The target is a STAS domain-containing protein from Methylococcaceae.

Target sequence: MTTNVQCNEGICLLKLGNELTIYNVAEYKQQLETGWQQNQELHLDLSDVLEIDSAGVQLLLWLKKTAGSLKLVHHSKAVIEVFELLNLTAHFGDPIILTQ

Starting nanobody, numbered sequentially along its chain: QVQLQESGGGLVQPGGSLRLSCAASGFTVNNYVMYWVRQAPEKGLEWVSTISAGDGDTYYKDSVKGRFTVSRDNAKNTLYLQMNSLKPEDAAQYYCATLRNGGPPAVYRGQGTQVTVSS

All structures and binding outcomes here are computed predictions, not measurements.

Trial 1. The binder's Asn101, in CDR3, only grazes target Asp53 and Ser54. Would you rate Asn101Lys as positive, negative, or null for affinity?

Prediction: Negative, most likely. The variant cannot be placed reliably on the target, and such faint original contacts do not explain why. The starting design remains the template, the best so far on which each trial builds.

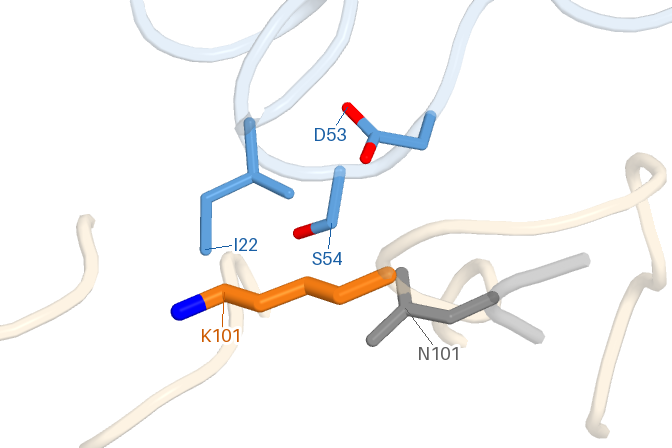
Asn101Lys, with the old side chain gray, the new one orange, and target Ile22, Asp53 and Ser54 blue. Each close-up shows one of several predicted models, with close polar atoms joined by dashes; the description keeps to bonds found in a majority of the models.

Trial 2. Val33 in CDR1 rests against target Ser54 and Gln58, and Ser52 in CDR2 meets the same glutamine. What consequence does Val33Pro + Ser52Ala have for binding?

Prediction: Binding becomes stronger. Both positions keep their partners, and binder Leu99 gains contact with target Val57. Proline may stiffen CDR1 in a useful shape, though this trial cannot divide the credit. Both mutations enter the template.

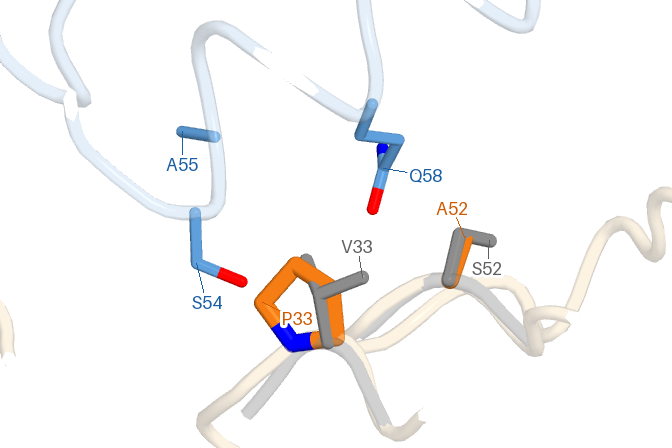
Val33Pro + Ser52Ala beside target Ser54, Ala55 and Gln58.

Trial 3. Pro105 in CDR3 lies against target Val82. Weaker or stronger: the binder with Pro105Val?

Prediction: Weaker. No dependable binding arrangement emerges. In this template, the loop may rely on proline's ring to hold it against that hydrophobic spot. Proline stays.

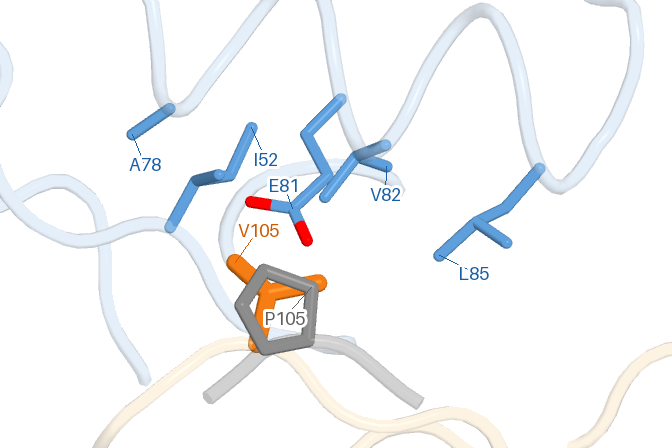
Pro105Val near target Glu81, Val82 and Leu85.

Trial 4. Leu99 in CDR3 contacts target Ser54, Val57 and Leu86. Say we engineer Leu99Val into the binder. Gain, loss, or no real change in binding?

Prediction: Loss. Valine meets target Asp53, Ser54 and Val82, and its backbone hydrogen-bonds to that serine. Binder Tyr35 and Ala53 lose hydrogen bonds to target Ser54 and Gln58, respectively. The shorter side chain may fit less well with the rest of CDR3 as it stands, and the template is unchanged.

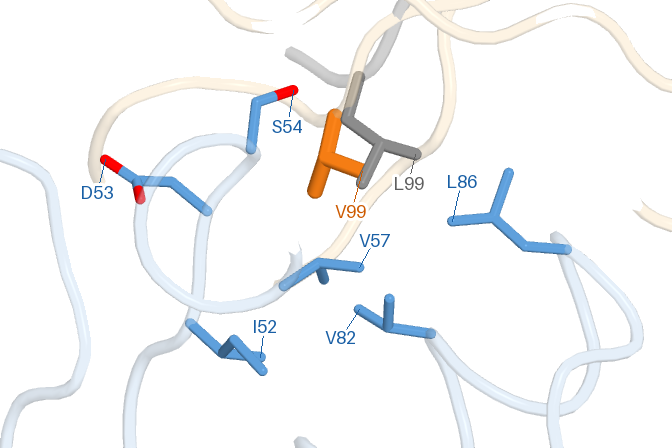
Leu99Val among target Asp53, Ser54, Val57, Val82 and Leu86.

Trial 5. Tyr59 in CDR2 lies across target Leu61, Trp62 and Lys65, while binder Leu99 still meets target Ser54, Val57 and Leu86. Up, down, or flat: how does Tyr59Phe + Leu99Val affect binding?

Prediction: Down, sharply. The modelled complex is uncertain. Leu99Val alone costs less, which suggests that removing the tyrosine hydroxyl adds to the damage. Neither mutation is kept.

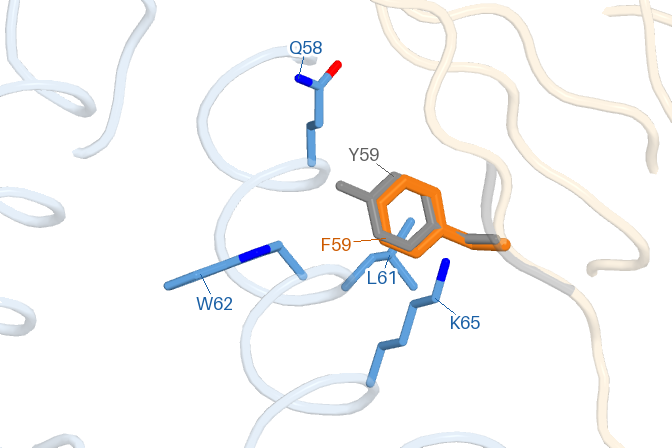
Tyr59Phe beside target Gln58, Leu61, Trp62 and Lys65.

Trial 6. Pro104 in CDR3 has no consistent contact with the target. Does the Pro104Arg variant gain or lose affinity?

Prediction: It gains affinity. Arginine only brushes target Glu81, so charge attraction or a freer loop may be responsible. Hydrogen bonds also rearrange: binder Tyr59 gains one to target Gln58 as binder Ala53 loses its own, and binder Tyr35 trades target Ser54's side chain for Gln58's backbone. Arg104 joins the template.

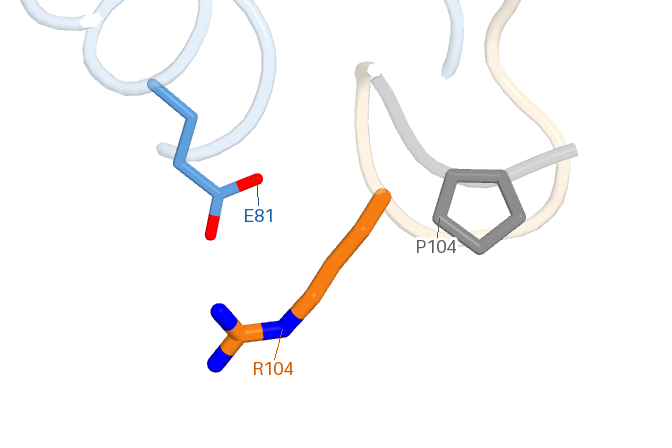
Pro104Arg near target Glu81.

Trial 7. Asp57 in CDR2 forms a salt bridge with target Lys65, and binder Arg104 lightly touches target Glu81. Is Asp57Ser + Arg104Leu positive, negative, or null for affinity?

Prediction: Strongly negative, most likely. The binder finds no convincing placement. Each mutation removes a charge that complements the target, so either or both could be responsible. The template keeps its charges.

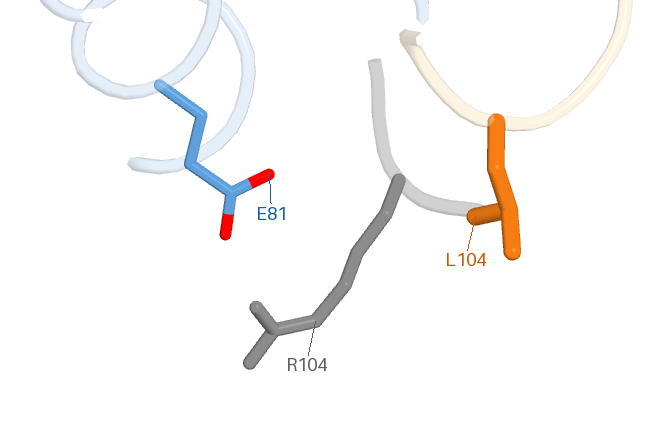
Arg104Leu near target Glu81.

Trial 8. Binder Tyr59 now hydrogen-bonds to target Gln58, besides covering Leu61, Trp62 and Lys65 on that helix. What does Tyr59Phe alone do to binding?

Prediction: Binding becomes much weaker. The ring keeps its other partners but loses target Gln58, and binder Tyr35 loses its bond to that residue's backbone. The hydroxyl appears to secure a polar network beside the hydrophobic patch. Tyrosine is retained.

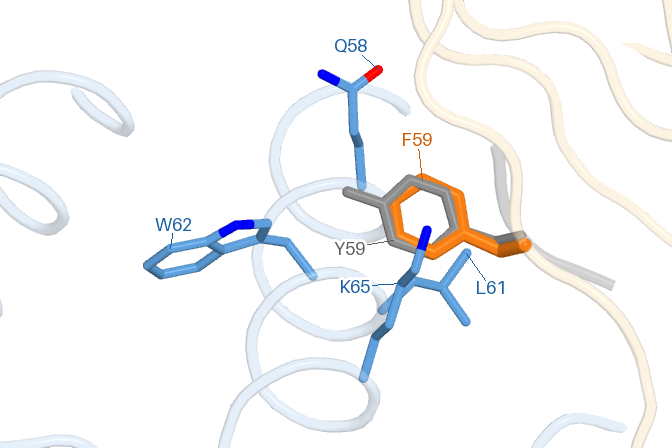
Tyr59Phe against target Gln58, Leu61, Trp62 and Lys65.

Trial 9. Binder Pro33 sits on target Ser54, Ala55 and Gln58, while binder Asn101 skims target Glu51. Weaker or stronger: the binder with Pro33Val + Asn101Asp?

Prediction: Much weaker. Valine misses target Ala55, the new aspartate lands near target Asp53, and binder Tyr35 loses its hydrogen bonds to the target backbone. Charge repulsion and a disturbed CDR1 are both plausible causes. The pair is dropped.

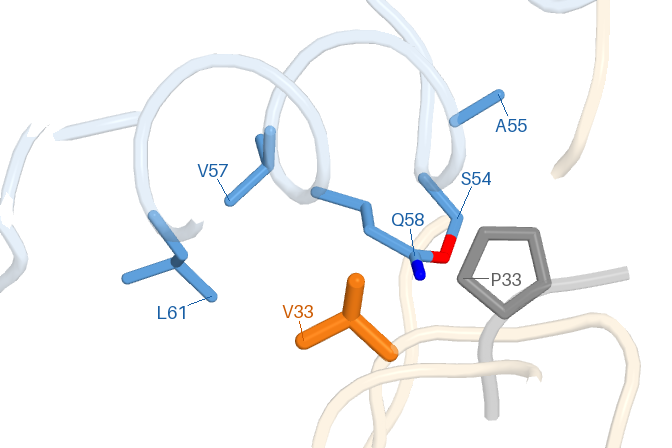
Pro33Val beside target Ser54, Ala55 and Gln58.

Trial 10. Binder Leu99 touches target Asp53, Ser54 and Val57, with its backbone bonded to the serine, and binder Pro105 rests on target Val82. Say we introduce Leu99Val + Pro105Val. Gain, loss, or no real change in binding?

Prediction: Gain. Val99 adds a backbone-to-backbone hydrogen bond with target Ser54 and nestles against target Val82 and Leu86, while Val105 grazes target Glu81 and Leu85. Each mutation loses alone on an earlier template, so context matters. Perhaps removing proline makes room for Val99, or binder Arg104 changes what the loop tolerates. Both are carried forward.

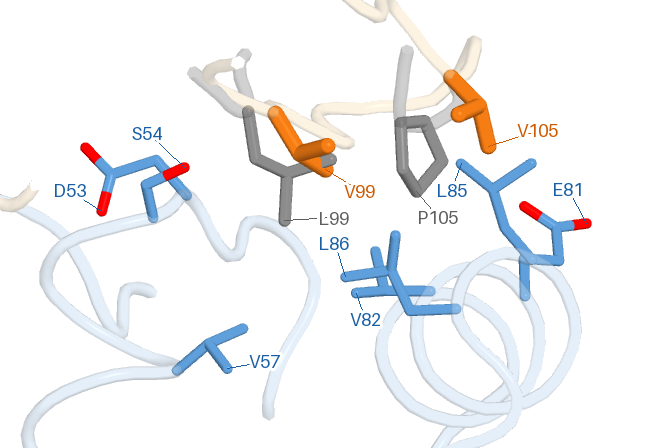
Leu99Val + Pro105Val among target Ser54, Glu81, Val82, Leu85 and Leu86.

Trial 11. Binder Pro33 contacts target Ser54, Ala55 and Gln58, and binder Val99 spans target Ser54, Val82 and Leu86. Up, down, or flat: where does Pro33Val + Val99Leu send binding?

Prediction: Far down. The binder shifts, with Val33 touching only target Gln58. Leu99 meets target Ser54 and Leu86, but its backbone bonds are gone, as is binder Tyr35's bond to that serine. Either reversal might loosen the hold on this helix end, and neither is adopted.

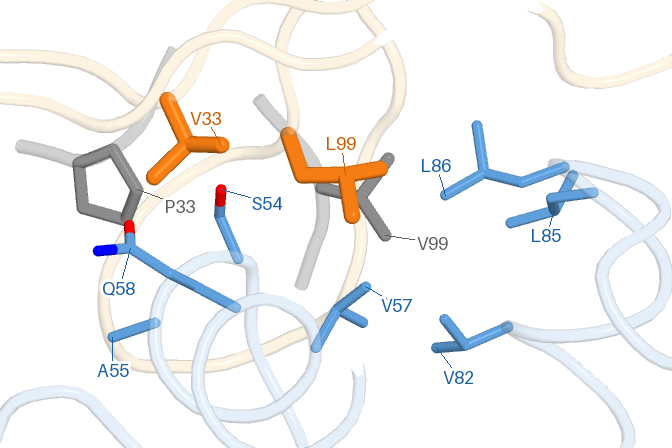
Pro33Val + Val99Leu around target Ser54, Gln58, Val82 and Leu86.

Trial 12. Tyr35 in CDR1 bonds to the backbone of target Ser54 and Gln58 and leans on Val57 there. Binder Tyr59 bonds to target Gln58 and covers target Leu61, Trp62 and Lys65. Does Tyr35Ser + Tyr59Ile gain or lose affinity?

Prediction: It loses a great deal. No trustworthy complex results. Serine is probably too short to reach, and isoleucine has neither ring nor hydroxyl, though their effects cannot be separated. Both tyrosines stay.

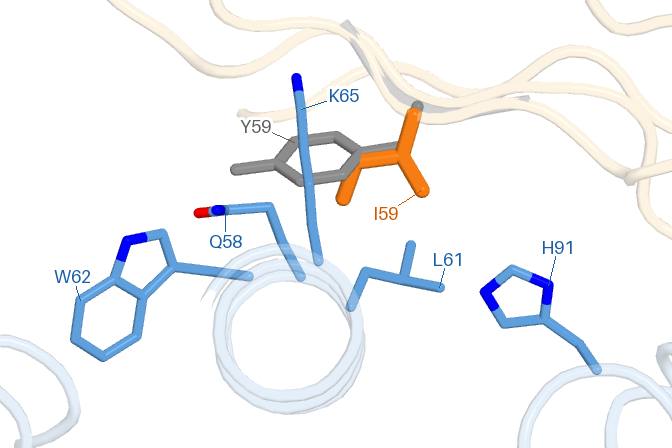
Tyr59Ile, laid onto the template's pose, with target Gln58, Leu61, Trp62 and Lys65.

Trial 13. Binder Asp57 now only just reaches target Lys65, while binder Tyr59 holds target Gln58, Leu61, Trp62 and Lys65. Would you rate Asp57Glu + Tyr59Asn as positive, negative, or null for affinity?

Prediction: Strongly negative, most likely. The binder's position becomes uncertain. Glutamate preserves the charge, so the missing tyrosine is the likelier cause, although it is not isolated. The template stands.

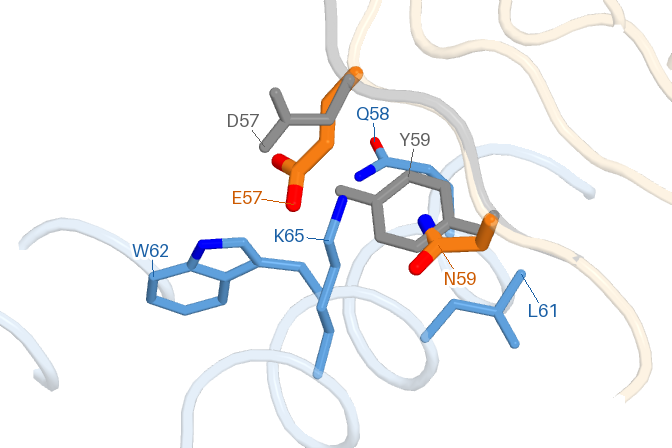
Asp57Glu + Tyr59Asn, laid onto the template's pose, with target Gln58, Leu61, Trp62 and Lys65.

Trial 14. Ala106 in CDR3 makes no lasting contact with the target. What consequence does Ala106Glu have for binding?

Prediction: Binding becomes stronger. Glutamate has no steady partner on the target either, so direct contacts do not explain the result. Glu106 enters the template.

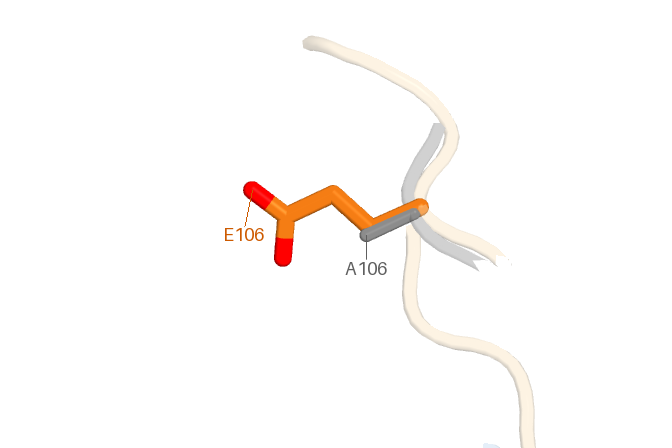
Ala106Glu, with no target residue close enough to draw.

Trial 15. Binder Asn101 is now well engaged, pairing backbones with target Ile52 and hydrogen-bonding to target Glu81 and the backbone of target Ala78. Weaker or stronger: the binder with Asn101Glu?

Prediction: Much weaker. The variant cannot be positioned with confidence. Glutamate lacks asparagine's hydrogen-donating amide and would probably be repelled by target Glu81. Asparagine remains.

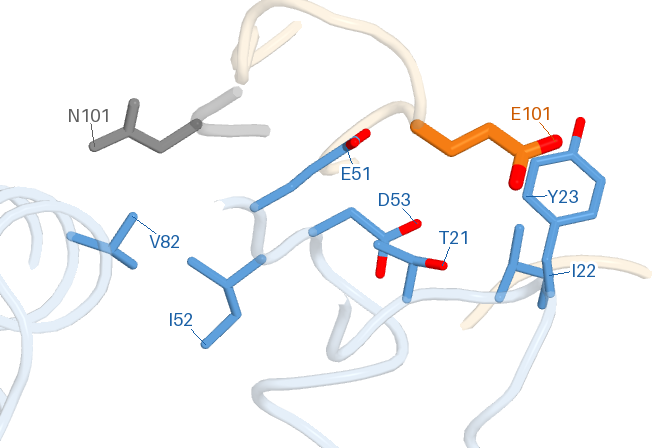
Asn101Glu, laid onto the template's pose, with target Glu51, Ile52, Asp53 and Val82.

Trial 16. Thr58 in CDR2 bonds through its backbone to target Lys65, and binder Asn101 holds target Ile52, Ala78 and Glu81. Say we build in Thr58Trp + Asn101His. Gain, loss, or no real change in binding?

Prediction: A large loss. Tryptophan keeps the backbone bond. Histidine still bonds to target Ile52 and Glu81 and touches target Val82, but loses the bond to target Ala78. These modest changes do not readily explain so large a drop. Both mutations are discarded.

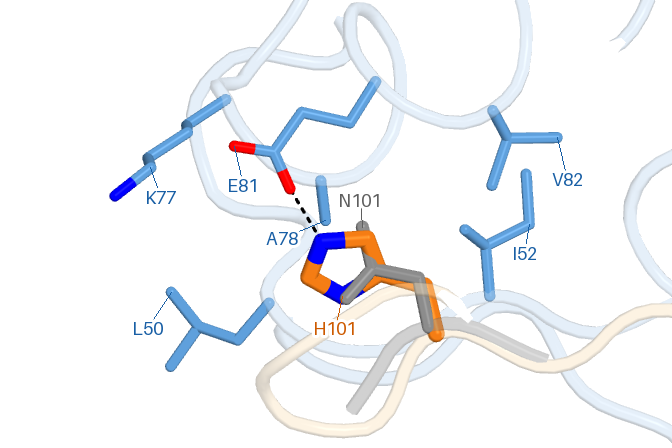
Asn101His among target Ile52, Ala78, Glu81 and Val82.

Trial 17. Binder Tyr59 still links target Gln58 with the target's Leu61, Trp62 and Lys65 patch. Up, down, or flat: how does Tyr59Leu affect binding?

Prediction: Down, steeply. Leucine covers the patch but loses the glutamine, and binder Thr50 and Ala52 lose contact with target Leu61 and Gln58, respectively. As with phenylalanine, hydrophobic contact alone seems insufficient. The template is unchanged.

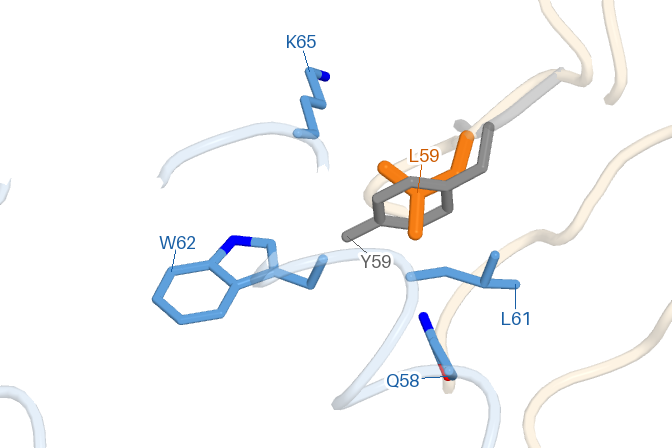
Tyr59Leu beside target Gln58, Leu61, Trp62 and Lys65.

Trial 18. Binder Pro33 rests on target Ala55 and Gln58. Does the Pro33Val variant gain or lose affinity?

Prediction: It loses affinity, heavily. Valine pairs backbones with target Ser54 and touches target Val57, Gln58 and Leu61, yet binder Tyr35 loses its bond to the glutamine's backbone. Proline's value may lie in shaping CDR1 so that this tyrosine sits well. Proline is kept.

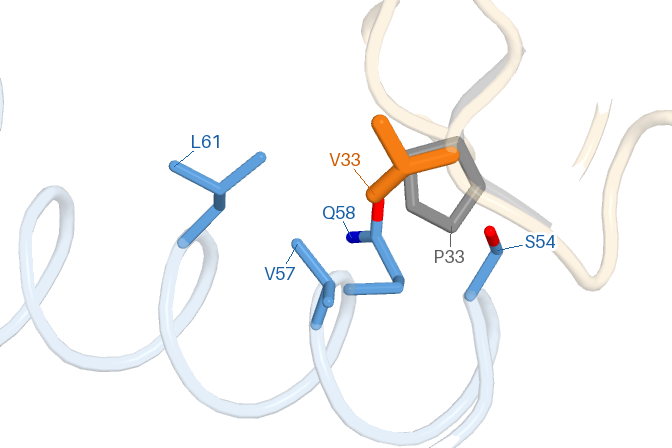
Pro33Val, with the old binder laid onto the new pose, beside target Ser54, Val57, Gln58 and Leu61.

The best design is the template from trial 14, carrying Val33Pro + Ser52Ala + Leu99Val + Pro104Arg + Pro105Val + Ala106Glu. It is predicted to bind far better than the start, with a confidently modelled interface.

Final sequence: QVQLQESGGGLVQPGGSLRLSCAASGFTVNNYPMYWVRQAPEKGLEWVSTIAAGDGDTYYKDSVKGRFTVSRDNAKNTLYLQMNSLKPEDAAQYYCATVRNGGRVEVYRGQGTQVTVSS

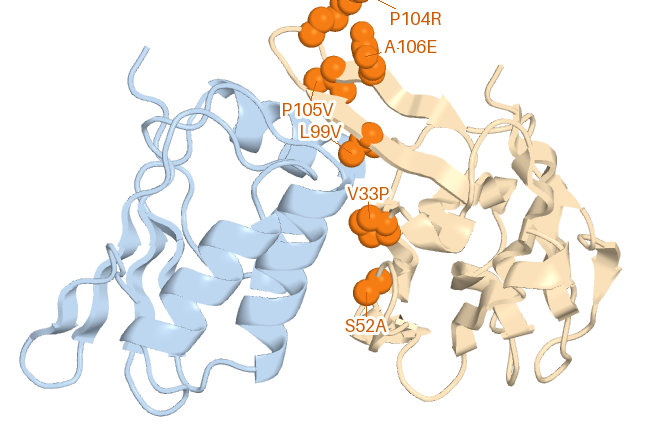
The whole final complex, with the target pale blue, the binder pale orange, and side chains that differ from the start as orange spheres.

What, then, does this target want? Along its helix from Ser54 to Lys65, the predictions favor binder tyrosines at 35 and 59, which combine ring packing with hydrogen bonds, supported by proline at 33. The evidence is clearest for Tyr59 and Pro33, each tested alone. Binder Asp57 pairs with target Lys65, and the never-mutated framework Trp47 covers target Leu61, Leu86, Leu88 and His91.

In CDR3, the predictions favor valines at 99 and 105 together, and a small neutral amide at 101 beside target Glu81. Binder Arg100 forms a salt bridge with target Glu51, while binder Arg104 and Glu106 are favored despite little or no direct contact. The predictions argue against replacing the tyrosine at 59, putting a charge at 101, returning to valine at 33, or removing the charges at 57 and 104 together.